The surface this binder covers is made mostly of beta strands: one near the target's N terminus, which offers backbone hydrogen bonds and aromatic side chains, and others from later in the chain that are rich in basic residues. The target is a PC4/YdbC family ssDNA-binding protein from Bacillota, and the binder is a 69-residue minibinder. All structures and binding effects here, however believable, are computed rather than measured.

Target sequence: MKNMKDFSWKVVEPLGNFSDEHQKYTKELNVISWNGAKPIYDIRGWRTDENGIKHPLKGLSLKKEELIALRDILQALDLGV

Starting binder: SRPVIVELRITHTNLNSGRTVERRVFAEVEDDLETVRILRIEGARDNAETESNPFEEFVKENAIEEARQ

Predicted structure:
């Protein structure tokens, strides 16, 4: 009998939600461990189901250096006012 | 030779909540044992929850391992 493969994740530290008031779908920055691996910075969408459980959607994991580079890029943007 | 189709049974667990669901994933592994295409995922109500990059990488690694056997 083939063994079942285990896929898991854990949000180790929530850092921020940068989506607007649409609560079913959120866009978040977190520290996440995937499959028991070393925690990493992570930007991704999430969907909260009817039972209140969040499910990961598409996103991007970032090394600390990449997050710093993203911060610097964002600080240089002219987003208007 | 032709690509191999493998079936994986995968437990999805959110370790913050302890909630677990089961998925059946069908994947096609090419002869090079490096190229994998996910054909179908059963057991998911919304495919968005199974489209995360870490899940896709998990599927690819395990599909290749299965095809070698």

At the start, the binder's first strand pairs with the backbone of target K5, F7 and W9, while its helix lies over target F7.

Q: What happens when the binder goes from S to A at position 17?

A: The design comes out ahead in the prediction and becomes the best design so far. The loop serine has no lasting target contact, whereas alanine rests against target I53, probably a better match for that nonpolar side chain. Nearby, binder N14 gains a hydrogen bond to the backbone of target K54.

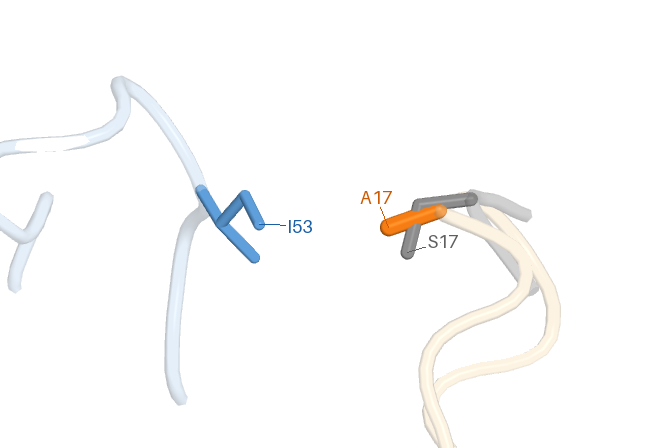
S to A at position 17, with the old side chain in gray, the new one in orange and target I53 in blue. Each close-up shows one of several predicted models, with close polar atoms joined by dashes; a bond that most other predictions lack is treated as absent in the text.

Q: How about N to M at position 16, in the same loop?

A: This is predicted to impair binding greatly, so N16 stays. Both side chains lie against target K10 and V11, and methionine also reaches W9, but it cannot replace asparagine's hydrogen bond to the V11 backbone. That bond seems worth more than added nonpolar contact.

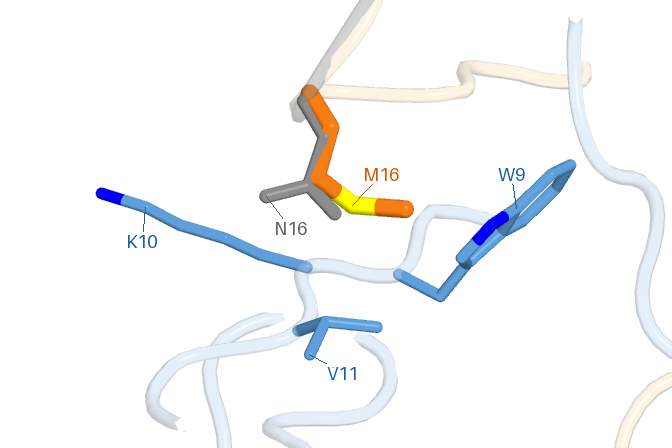
N to M at position 16, with target W9, K10 and V11.

Q: What would you expect from E to V at loop position 49?

A: Predicted binding hardly changes, and the mutation is not kept. Glutamate touches and hydrogen-bonds to target H55, while valine instead meets target F7, W9 and P56. The polar loss and the nonpolar gain may roughly cancel.

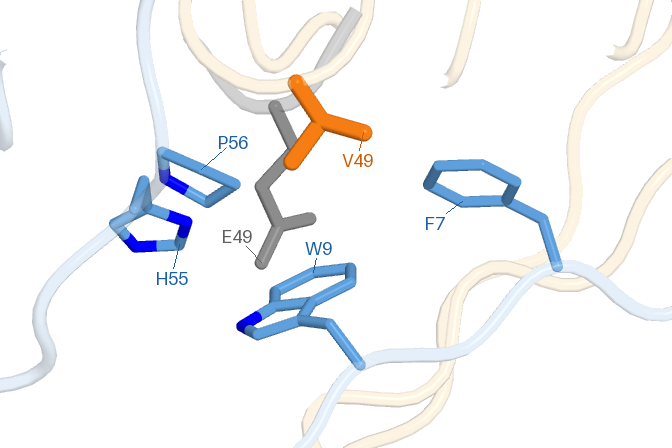
E to V at position 49, with target F7, W9, H55 and P56.

Q: In the helix, what does F to I at position 55 do?

A: It comes out behind in the prediction and is set aside. Either residue contacts target F7, but binder S52 loses its contact with target P56. A smaller, branched side chain may fit against F7 less well than a flat ring.

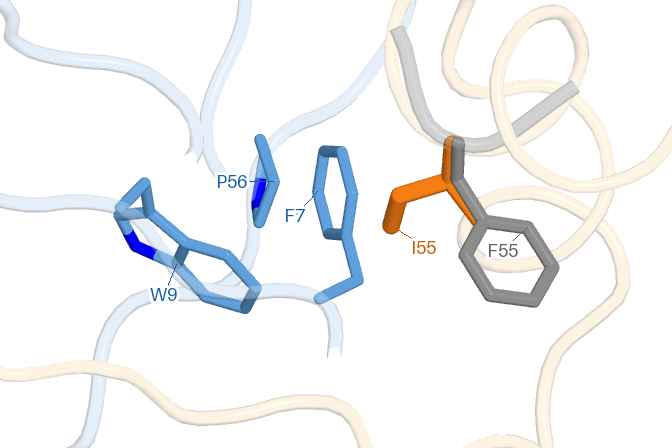
F to I at position 55, with target F7, W9 and P56.

Q: And F to Y at position 55?

A: The prediction puts it level with the best design so far, so F55 remains. Tyrosine keeps a ring against target F7, which may be why it is tolerated even though binder H12, E49 and S52 each lose an interaction.

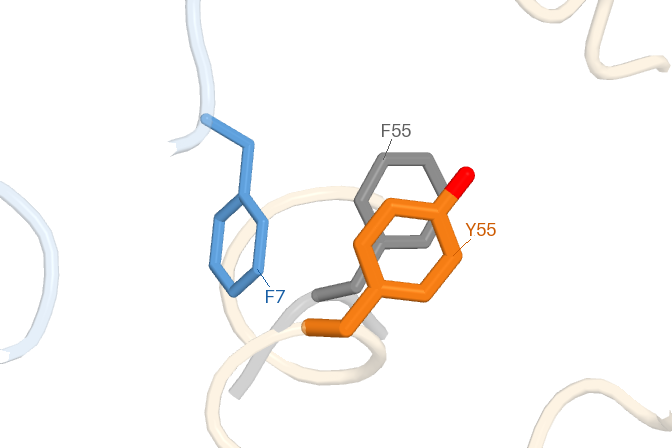
F to Y at position 55, with target F7.

Q: What follows from H to Q at position 12, on the first strand?

A: The mutation is predicted to improve binding and is carried forward. Histidine sits against target F7, while glutamine only grazes F7 and W9. The contacts do not explain the gain, though a flexible side chain may be easier to accommodate beside those rings.

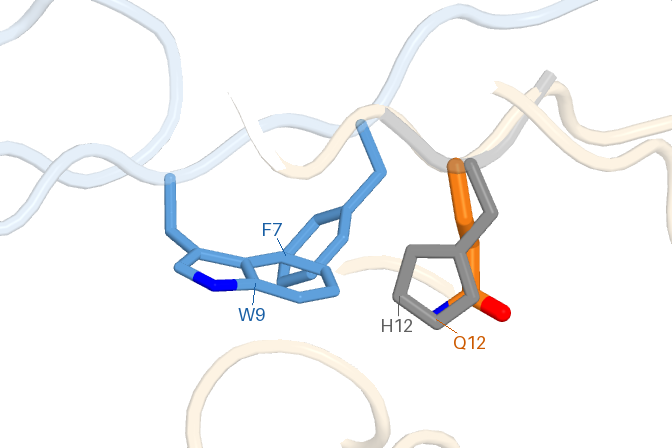
H to Q at position 12, with target F7 and W9.

Q: On the second strand, how does E to I at position 22 fare?

A: Predicted binding is about the same, and E22 stays. Glutamate only brushes target M4 in this design, and isoleucine finds no regular partner, so there appears to be little at stake.

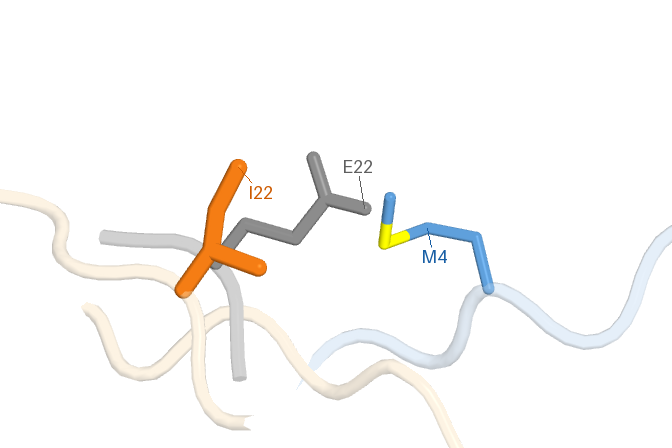
E to I at position 22, with target M4.

Q: What about N to W at position 14, at the end of the first strand?

A: The design falls far behind in the prediction and is dropped. Tryptophan keeps asparagine's contact with target W9 and lies against I53 and K54, but gives up the hydrogen bond to the K54 backbone. Binder A17 also loses target I53, and binder T11 its hydrogen bond to target D6. The bulky ring probably disturbs its neighbors as well as removing a polar anchor.

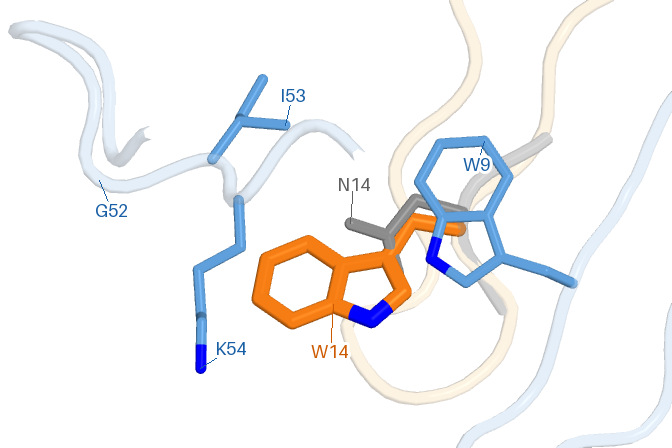
N to W at position 14, with target W9, G52, I53 and K54.

Q: What if the helix takes both N to Y at position 53 and F to L at position 55?

A: Together they are predicted to impair binding severely, and neither is kept. Asparagine's hydrogen bond to the backbone of target G59 disappears, and tyrosine makes no stable contact in its place. Leucine still meets target F7, though without a ring. This design alone cannot divide the loss between them.

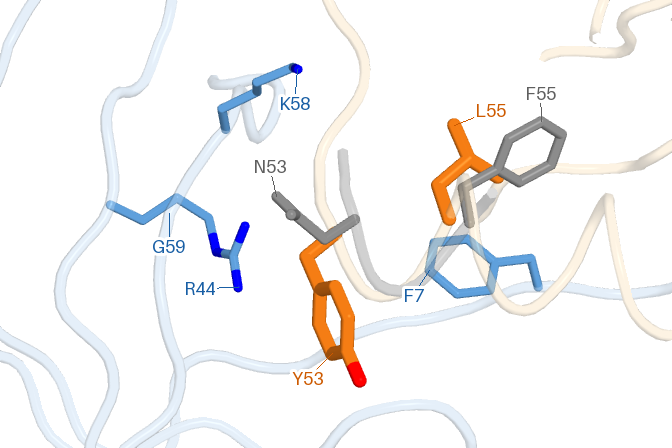
N to Y at position 53 and F to L at position 55, with target F7, R44, K58 and G59.

Q: What does E to G at position 49 bring?

A: It comes out ahead in the prediction, giving a new best design so far. By this stage glutamate has no persistent target contact, and glycine only skims target W9, H55 and P56. The gains lie elsewhere: binder Q12, A48 and E51 now meet target W9, H55 and L57 respectively, although binder T11 loses its hydrogen bond to target D6. Removing the side chain may let the loop settle closer.

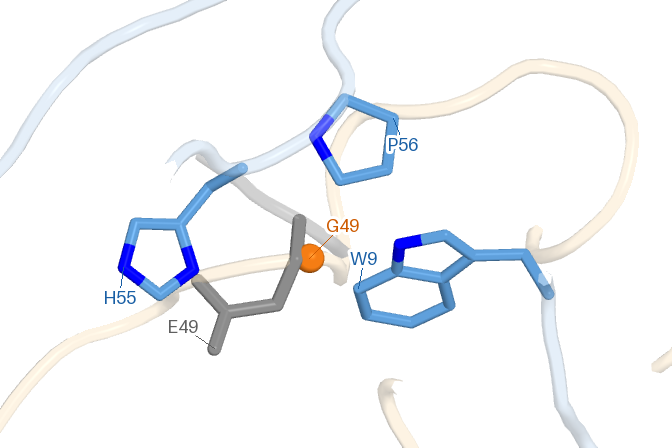
E to G at position 49, with target W9, H55 and P56.

Q: Early in the helix, what is the effect of P to E at position 54?

A: The prediction is essentially unchanged, so proline stays. Glutamate preserves the contacts with target F7 and W34 and adds a salt bridge to R44, but it also sits near the negative charge of target D42. Repulsion plausibly offsets the attraction.

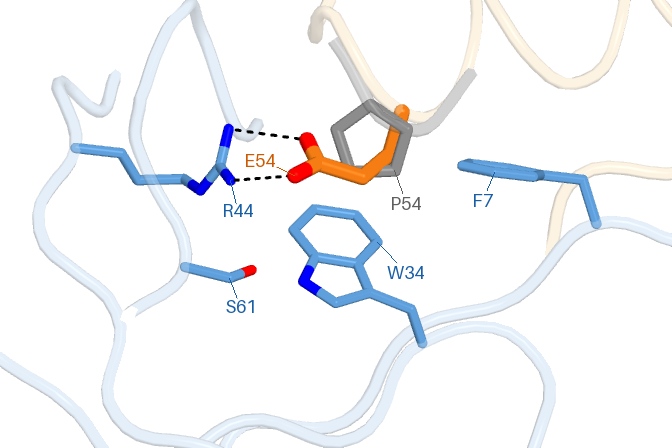
P to E at position 54, with target F7, W34, R44 and S61.

Q: How does F to L at position 55 do on its own?

A: It is predicted to impair binding and is not adopted. The contact with target F7 survives, but binder E22, E51 and S52 lose theirs, despite some gains along the first strand. As with isoleucine, being nonpolar seems insufficient without an aromatic ring.

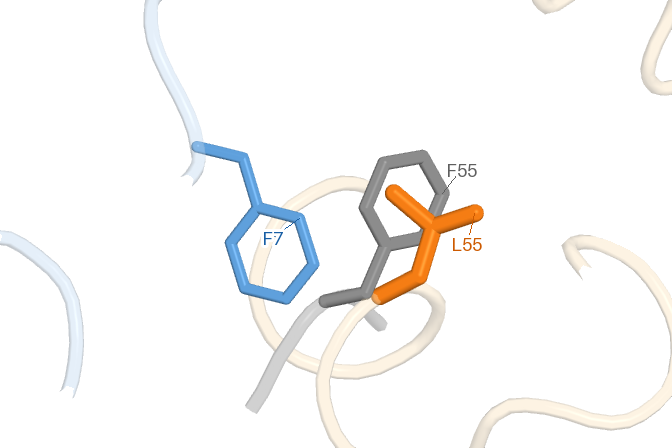
F to L at position 55, with target F7.

Q: What would I to A at position 10, on the first strand, do?

A: This design comes out behind in the prediction, so I10 remains. Isoleucine makes only glancing contact with target M4, K5 and F7, while alanine sits against K5. Elsewhere contacts shift both ways, with binder T11 gaining and Q12 and A48 losing. No clear cause emerges, though isoleucine may help support the binder's own fold.

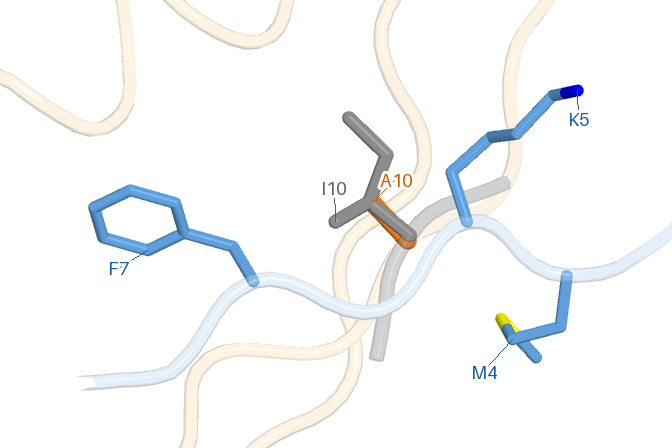
I to A at position 10, with target M4, K5 and F7.

Q: How does N to Y at position 53 do on its own?

A: Predicted binding is impaired, and N53 stays. Here asparagine hydrogen-bonds to target R44 and the G59 backbone and lies against K58, whereas tyrosine merely grazes R44. The small amide appears to fit a polar site that the ring cannot. Each mutation of the earlier pair is therefore unfavorable alone, at least in this later background.

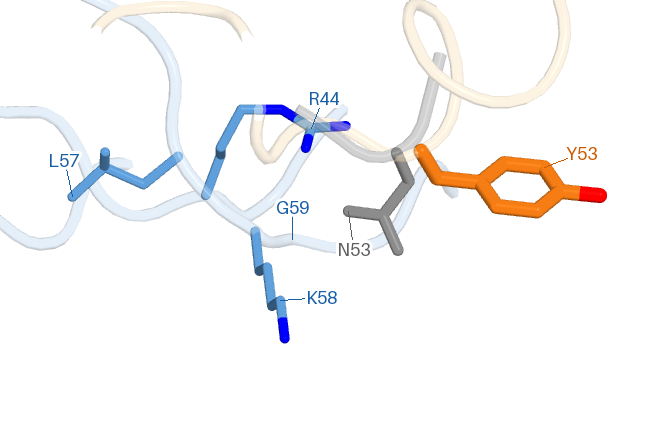
N to Y at position 53, with target R44, L57, K58 and G59.

Q: What if T to R at position 11 comes together with F to W at position 55?

A: The pair is predicted to improve binding, and both mutations are kept. On the first strand, arginine preserves threonine's backbone hydrogen bonds to target K5 and F7, adds contact with M4 and D6, and forms a salt bridge with the acidic D6. In the helix, tryptophan keeps an aromatic face against target F7. The charge pairing, the larger ring or both could be responsible, since neither mutation is tried alone.

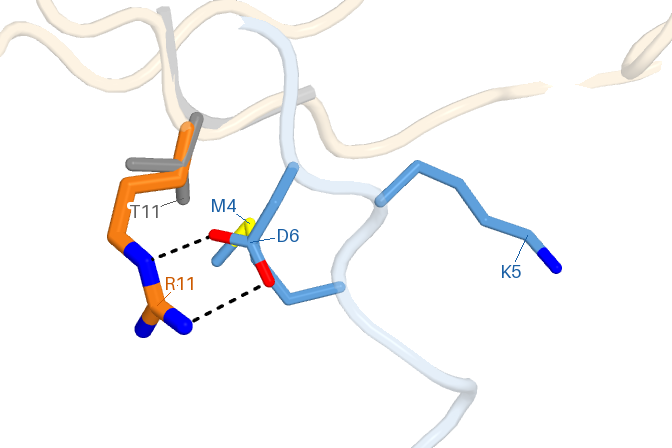
T to R at position 11, with target M4, K5 and D6.

Q: What happens with G to N at position 49?

A: It comes out behind the best design so far in the prediction, so glycine stays. Asparagine engages the target more than glycine does, touching W9 and hydrogen-bonding to H55, but binder Q12 loses its own contact with target W9. A side chain here may cost more in overall fit than it earns directly.

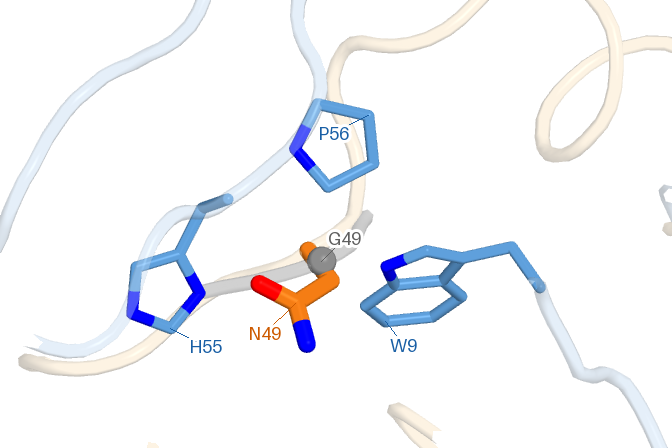
G to N at position 49, with target W9, H55 and P56.

The best design overall carries T to R at position 11, H to Q at position 12, S to A at position 17, E to G at position 49 and F to W at position 55. It comes out far ahead of the start in the prediction, and its interface is modelled with confidence.

Final binder: SRPVIVELRIRQTNLNAGRTVERRVFAEVEDDLETVRILRIEGARDNAGTESNPWEEFVKENAIEEARQ

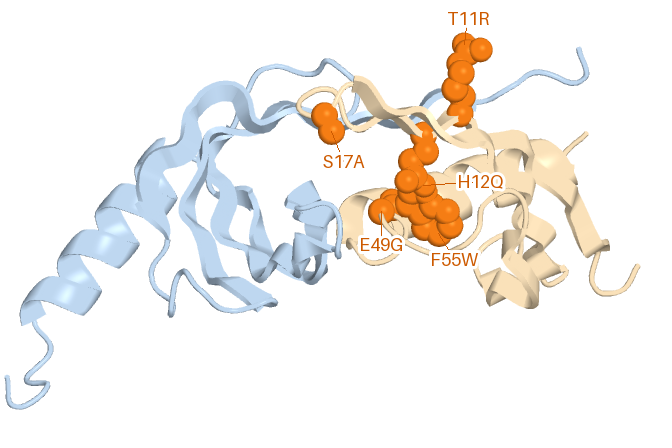
The whole final complex, with the target in pale blue, the binder in pale orange and the side chains that differ from the start as orange spheres.

What does this target want from a binder? The predictions favor backbone pairing from binder positions 9, 11, 13 and 15 to target K5, F7 and W9, with binder P54, F58 and an aromatic residue at 55 gathered around target F7. They favor asparagines at binder positions 14, 16 and 53, each hydrogen-bonding to the target's backbone. Small residues do best at two loop sites, alanine at 17 and glycine at 49, and glutamine is preferred to histidine at 12. Arginine at 11, facing target D6, is favored in combination with tryptophan at 55.

The predictions are indifferent to the mutations tried at binder positions 22 and 54. They argue against shrinking I10 to alanine, putting leucine or isoleucine at 55, and trading the anchoring asparagines for larger, less polar side chains, even when those touch more of the target.